# Substitutions in a minibinder against beta-hydroxyacyl-ACP dehydratase

The target is beta-hydroxyacyl-ACP dehydratase from Buchnera aphidicola.

Target sequence: MENFVTKNKKNIIKNDVLSLLPHKYPFIFIDKIIYCNNKNYIQTLKNVSLNDLFMHSHFVNNPIFPGVHILEVMSQSAYILLKKILLCDSTIFFPLVKIQNAIFKRCVYPGDQMIINTFLKFQRHGLFSFQSIVLIKSKVIAKALIFLMHKN

Starting binder: GLSAKFGDYEVFIVELDDGKYKILVLDKDDNIAAQVVIDPDKALSFTPEELESLFKLSDEEDRKKVLAAIKDFLKNR

Predicted starting complex, target first:
């Protein structure tokens, strides 16, 4: 009984990206929450489209999804996890205060599907550190440490 | 959860809702060395050879550190 109710509640939450992010269209990049344990791990999905904003701003004849947008995808994934950790309503904002050790191993193209694995590393005095690791077809394409702040 | 480096490897361990654990290991080049979902009691009952078969870690010294860290975390969960 209790396991059934808990399972149904988590299934409802995983499709609610729009209510968990403070961003407005077109700056919401996360398409789906694949899994979240509501504690220290989230897995999200971003399908990369030729119609995504800024695809052509990097190279005229070879459109790529820019590295700064990959960082935004990571940051949005961490933000969703933080909202679920804190069980906060949508009116509370968590500023991104630091990005550390960003590595971009492979270019991202239209048609790619990014799977974003985000792990809470630590929290102290309202600072939350997340390791985000982005995969395409089971290969790491980017990784960074994302720092969000929650002021009490 | 666990998020730490052991030699050239970086290890992430998180508990899932069903009581199993997801373990992700990255090598020095940030490639996936292992990604597994496993029952902690089953993992703790494995022989060293069985546990080593789940992870493709080439450096013997670092492999021992990683496997020991995984076992210690699961044992003290």

All structures and binding effects described here are computed, not measured.

Candidate 1. F12S, in the binder's second strand, is predicted to weaken binding relative to the starting design. The phenylalanine lies across target F119, Q131 and I133, whereas serine reaches only F119. Binder L24 picks up a contact with target I133, but a small polar side chain probably leaves this largely hydrophobic patch poorly covered. The starting design remains the current lead.

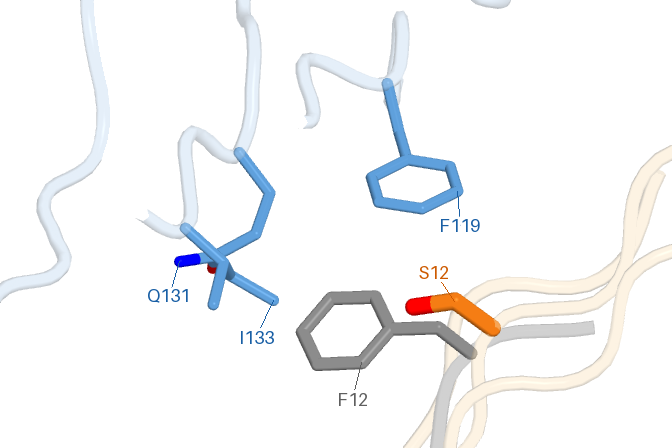
F12S with target F119, Q131 and I133, showing the old side chain in gray, the new one in orange and target residues in blue. Only one of the repeated predictions is pictured each time, with dashes for its possible hydrogen bonds; the text counts only contacts that most of the models share.

Candidate 2. I32Q, in the loop after the binder's third strand, ranks lower than the current lead. Isoleucine rests against target L135 and V140, while glutamine meets S138 instead. Elsewhere, binder N31 switches its hydrogen bond from target K105 to R106, and binder D17 loses its side-chain bond to target Y35. An amide may suit this nonpolar spot poorly, though the other shifts could contribute.

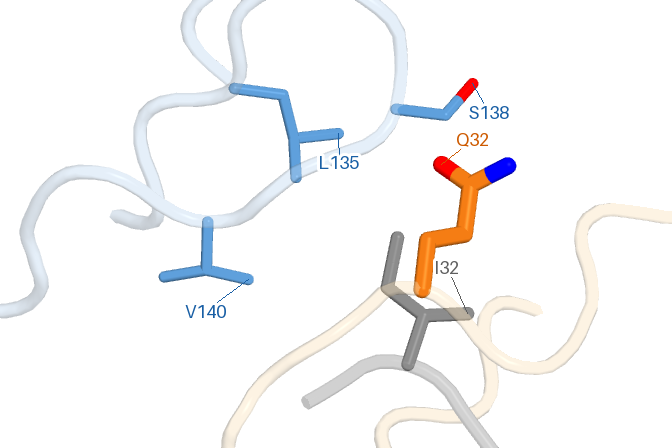
I32Q beside target L135, S138 and V140.

Candidate 3. G1S, at the binder's N-terminus, leaves predicted binding about the same. Glycine and serine both only graze target N40, and the loss of binder V14's contact with that residue has no evident cost. The substitution is not kept.

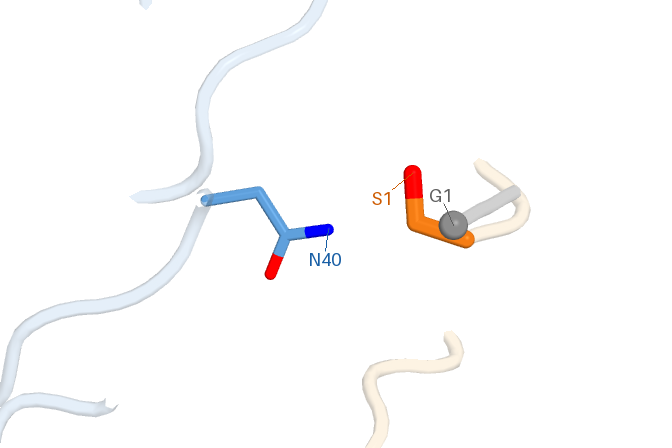
G1S with target N40.

Candidate 4. D17Q, in the loop following the binder's second strand, is expected to reduce affinity greatly. The backbone hydrogen bond to target Y35 survives, but the side-chain bond disappears and glutamine leans on target N37. Binder N31 and I32 also lose contact with target K105 and V140, respectively. The extra methylene plausibly carries the polar group past the position that Y35 requires.

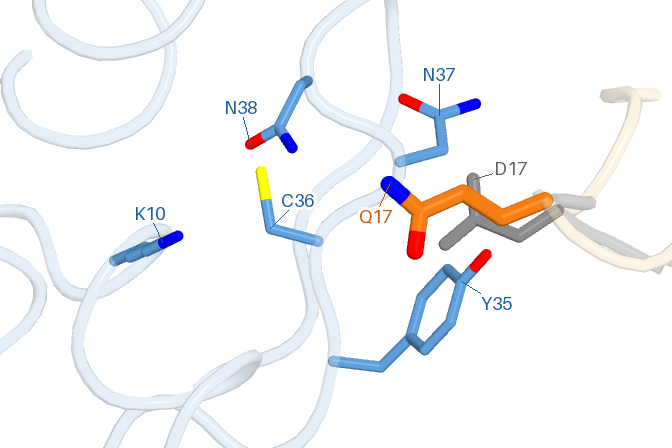
D17Q among target K10, Y35, C36, N37 and N38.

Candidate 5. K22F, in the binder's third strand, is predicted to strengthen binding. Lysine touches only target Y41, while phenylalanine settles among target F4, Y41 and F119. Joining this aromatic cluster, with no charge to desolvate, is the likely benefit. Among other shifts, binder D30 gains a salt bridge to target K105 as binder N31 loses its hydrogen bond there. This candidate becomes the current lead.

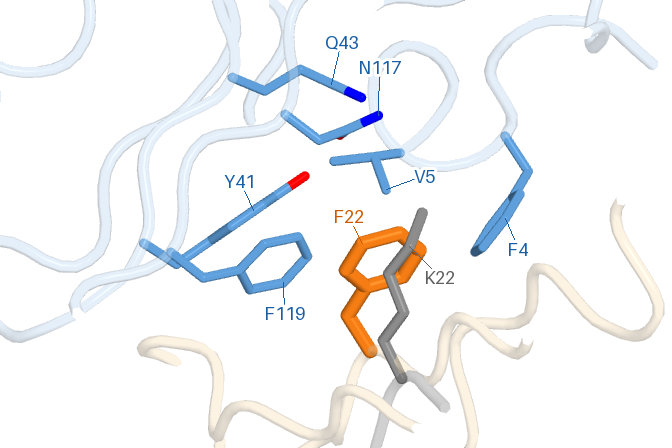
K22F with surrounding target residues, including F4, Y41 and F119.

Candidate 6. G1P at the N-terminus, with F12H and V14T in the second strand, ranks lower. Proline contacts target N40, histidine retains the phenylalanine's partners, and threonine adds hydrogen bonds to target N37 and N40. Binder S3, however, loses its hydrogen bond to target K121, and binder L24 leaves target F119. Added polarity around F119 may cost more than the new bonds return, but no single substitution can be blamed.

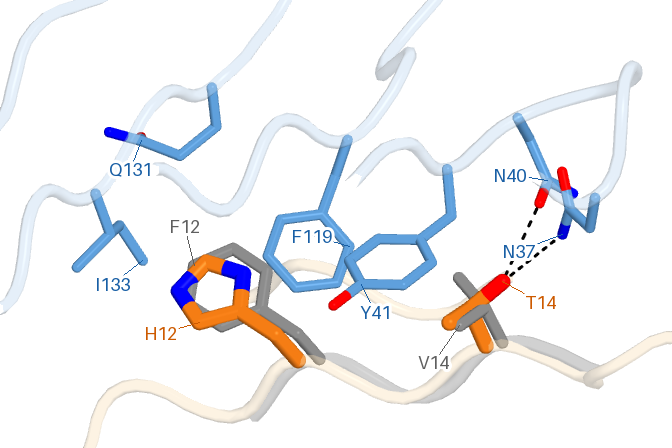
V14T and F12H with target N37, N40, Y41, F119, Q131 and I133.

Candidate 7. With F22M in the third strand, binding is predicted to weaken. Methionine keeps target Y41 and F119 but misses F4, and the salt bridge from binder D30 to target K105 goes. A flexible chain may fill the aromatic cluster less well than a rigid ring does. The current lead keeps F22.

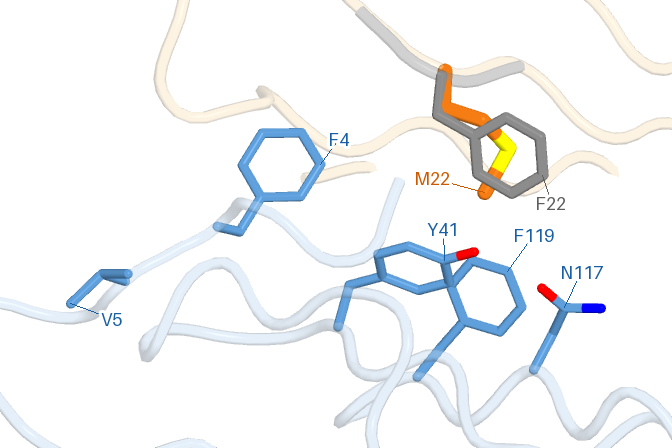
F22M near target F4, V5, Y41, N117 and F119.

Candidate 8. F12L, in the second strand, is expected to reduce affinity. Like serine, leucine contacts target F119 but not Q131 or I133, and a new contact between binder L26 and target V140 does not compensate. Hydrophobicity alone seems insufficient here, and the breadth of the phenyl ring probably matters too.

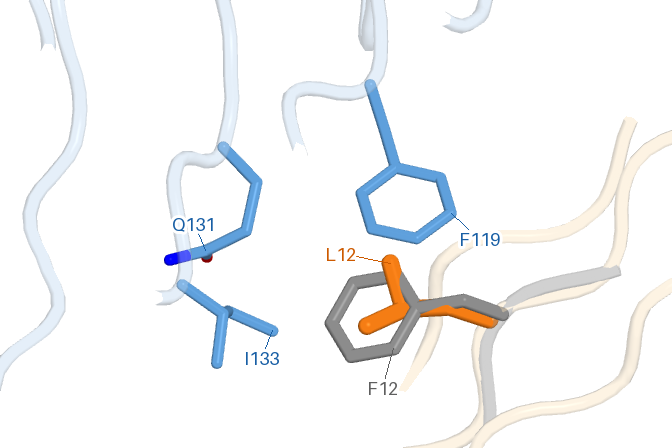
F12L with target F119, Q131 and I133.

Candidate 9. F22R, in the third strand, ranks much lower than the current lead. Arginine lies against target Y41 and hydrogen bonds to it, but gives up F4 and F119. Binder L26 also loses target I133, and binder D30 loses target K105 and V140. As with the original lysine, a positive charge appears ill suited to this aromatic surface.

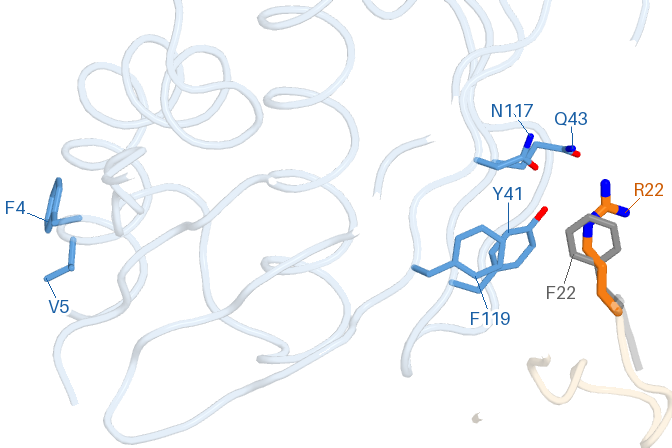
F22R and nearby target residues, including F4, Y41 and F119.

Candidate 10. The loop substitutions D17N, N31E and I32L are together expected to enhance affinity. Binder N17 gives up the salt bridge that aspartate makes with target K10 in the current lead, but preserves the hydrogen bonds to Y35, adds another to the C36 backbone and fits against Y35 and N37. Binder E31 forms salt bridges with target K105 and R106, where asparagine has no stable partner, while binder D30 releases K105. Binder L32 keeps target S138 but loses L135. The new polar contacts are a plausible source of the gain, although their effects cannot be separated. All three substitutions enter the current lead.

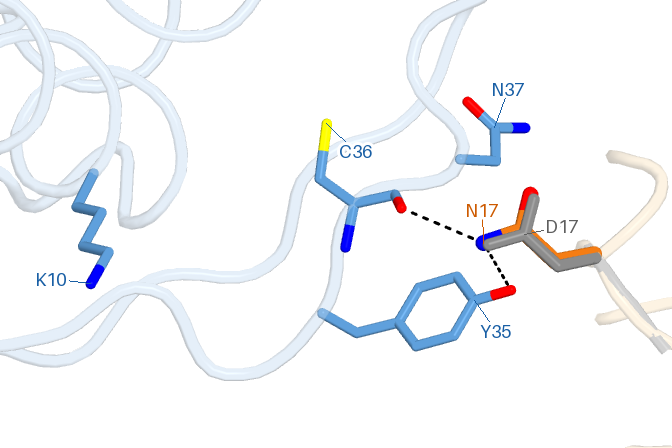
D17N with target K10, Y35, C36 and N37.

Candidate 11. E10Q and L16R in the second strand, with F22N in the third, are predicted to weaken binding sharply. Binder Q10 makes a hydrogen bond to target K143 in place of a salt bridge, and binder R16 still lies against target Y35. Binder N22 loses target F119 and scarcely reaches Y41. That lost hydrophobic cover is a likely cause, given the earlier results at this position, but the other substitutions may share in it.

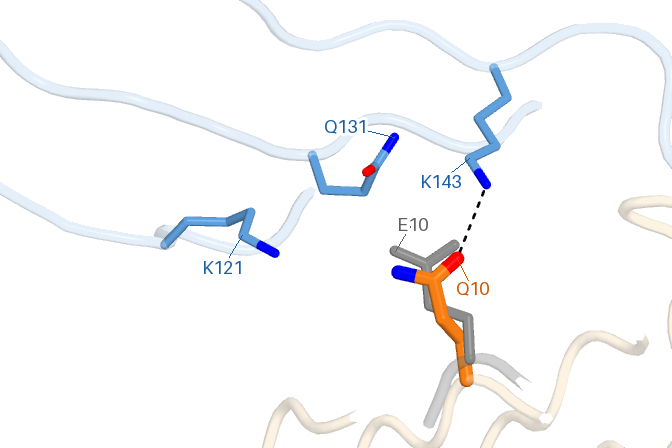
E10Q beside target K121, Q131 and K143.

Candidate 12. F22L, L24V and L26M, all in the third strand, rank about level with the current lead. Binder L22 holds target Y41 and F119, by now the phenylalanine's only steady partners. Binder V24 keeps target F119 but not N117, and binder M26 adds target V140 to I133. The strand seems to tolerate another hydrophobic combination, though gains and losses could be cancelling. None is carried forward.

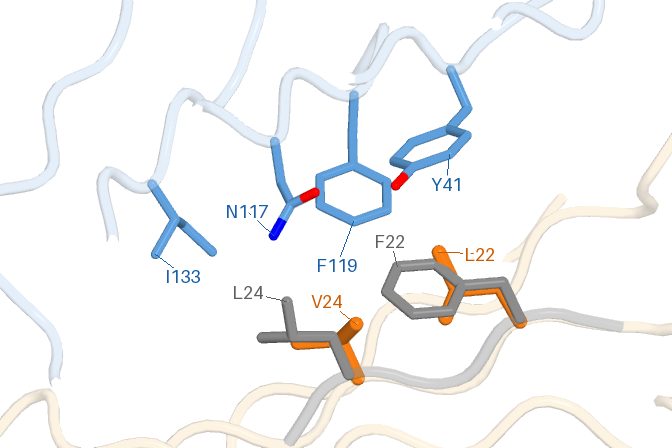
F22L and L24V with target Y41, N117, F119 and I133.

Candidate 13. For V14W, in the second strand, a large reduction in affinity is expected. Tryptophan meets the same target residues as valine, N40, Y41 and F119, while binder L26 loses target I133. The contacts alone hardly explain so large an effect. The bulky indole may crowd the interface and keep the neighbouring strand from seating.

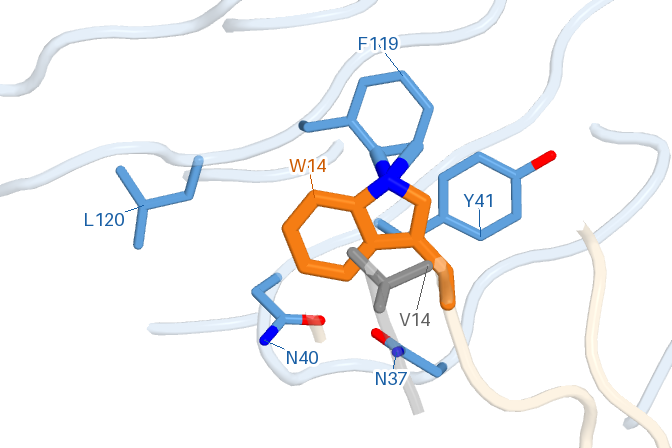
V14W among target N37, N40, Y41, F119 and L120.

Candidate 14. L16V, at the end of the second strand, makes little difference to predicted binding. Valine still touches target Y35, so a shorter aliphatic group apparently suffices, even though binder N17 loses its contacts with target C36 and N37. The current lead retains L16.

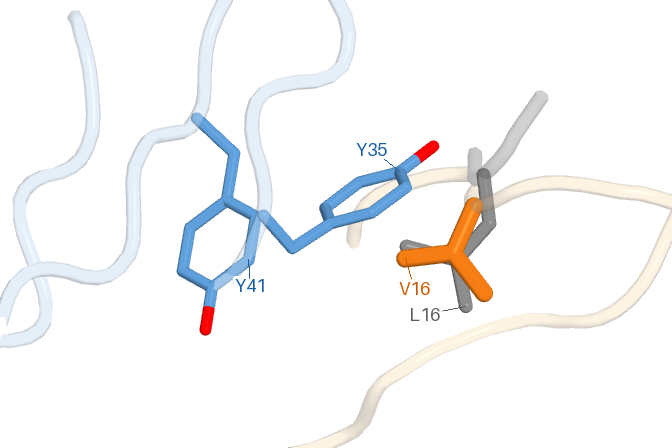
L16V with target Y35 and Y41.

Candidate 15. The loop substitution E31D leaves expected affinity essentially unchanged. Aspartate no longer lies along target K105 but preserves the salt bridges to K105 and R106, suggesting that charge matters more than length here. Binder E31 stays.

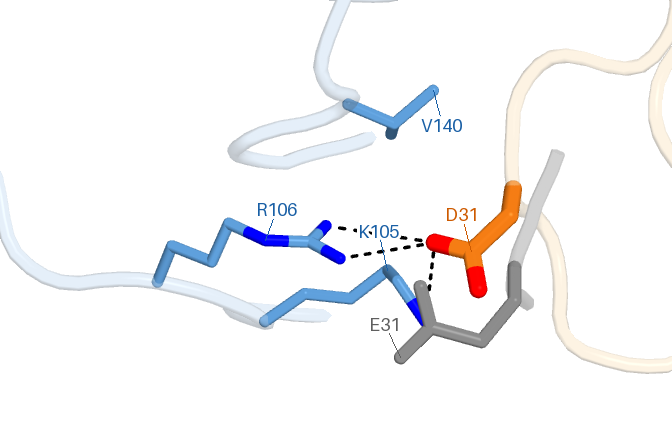
E31D near target K105, R106 and V140.

Candidate 16. A34G, in the binder's fourth strand, ranks higher. Neither residue makes a lasting contact with the target, and the only addition elsewhere is binder L16 meeting target Y41. Removing the methyl group might let the binder's sheet adjust, but the contacts do not establish a cause. G34 joins the current lead.

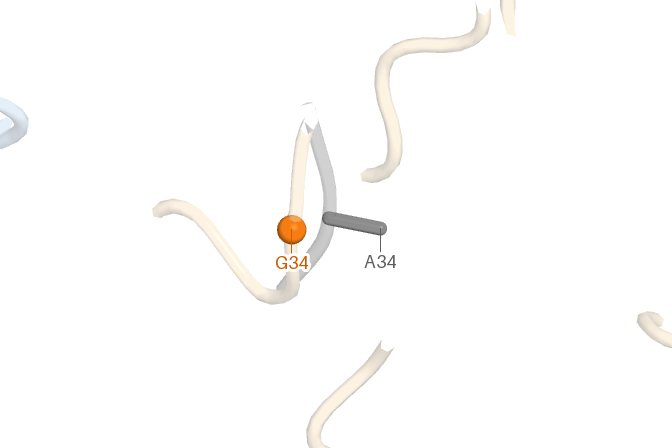
A34G, with no target residue near enough to draw.

Candidate 17. E15A, in the second strand, has no clear effect on predicted binding. The hydrogen bond to target N37 uses the binder's backbone and survives, which probably explains why the side chain is dispensable. Binder D30 loses its close fit against target K143 without evident penalty. The substitution is not adopted.

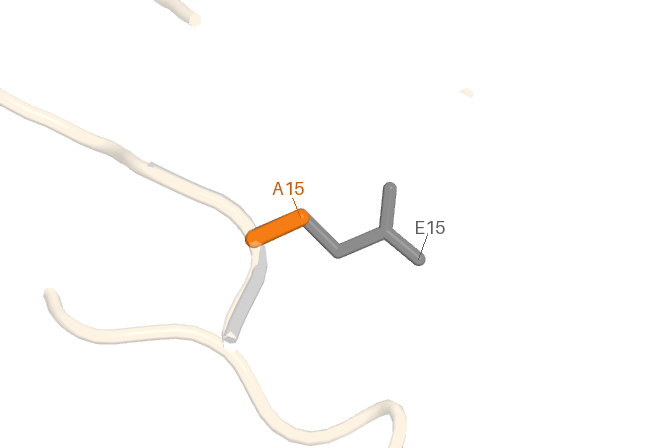
E15A, with no target residue within drawing distance.

Candidate 18. E10N, in the second strand, ranks alongside the current lead. The shorter, neutral asparagine loses the salt bridge to target K143 and only brushes that residue. This ion pair seems to contribute little, perhaps because binder D30 also pairs with K143. Binder E10 is retained.

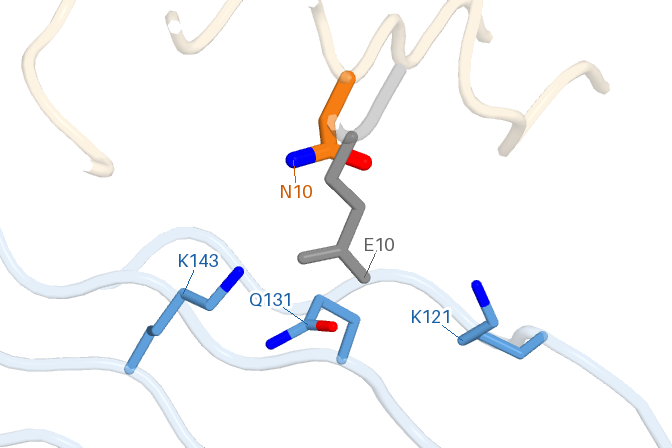
E10N with target K121, Q131 and K143.

Candidate 19. D29G, D30R and L32I, in the loop after the third strand, are expected to reduce affinity substantially. Binder G29 loses the backbone hydrogen bond to target K105. Binder R30 forfeits the salt bridge to target K143 and, despite new backbone hydrogen bonds to R106 and V140, places its positive charge close to R106. Binder I32 regains target L135, while binder E31 trades target K105 for K139. Repulsion and a looser loop are plausible causes, though neither is isolated. The current lead stands.

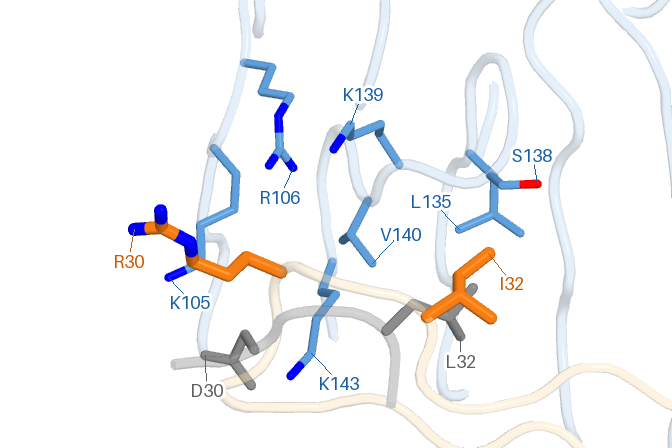
D30R and L32I with target K105, R106, L135, S138, K139, V140 and K143.

The best design overall is candidate 16, which carries D17N, K22F, N31E, I32L and A34G. It ranks much higher than the starting binder, and its interface is predicted with confidence.

Final binder: GLSAKFGDYEVFIVELNDGKYFILVLDKDDELAGQVVIDPDKALSFTPEELESLFKLSDEEDRKKVLAAIKDFLKNR

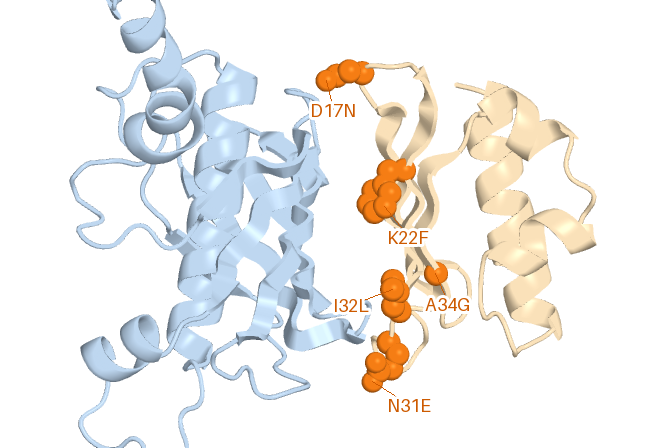
The final complex, with the target in pale blue, the binder in pale orange and side chains that differ from the start as orange spheres.

The predictions favor a hydrophobic binder sheet laid over target Y41, F119 and I133. Binder position 12 does best with phenylalanine, ahead of leucine or serine, and position 14 with compact valine, far ahead of tryptophan. At position 22, phenylalanine outranks methionine, lysine and especially arginine, although leucine is tolerated alongside hydrophobic changes at 24 and 26.

Around this core, the predictions favor a short hydrogen-bonding side chain at binder position 17, asparagine or aspartate, facing target Y35. They also favor an acidic loop at binder positions 29 to 31 against target K105, R106 and K143, followed by an aliphatic residue at 32. Glycine is preferred at binder position 34 for reasons that remain unclear, while positions 1, 10, 15 and 16 accept the single substitutions tried. The changes to avoid, by these predictions, are a smaller side chain at 12, great bulk at 14, glutamine at 17 or 32, and positive charge at 22 or, less certainly, in the acidic loop.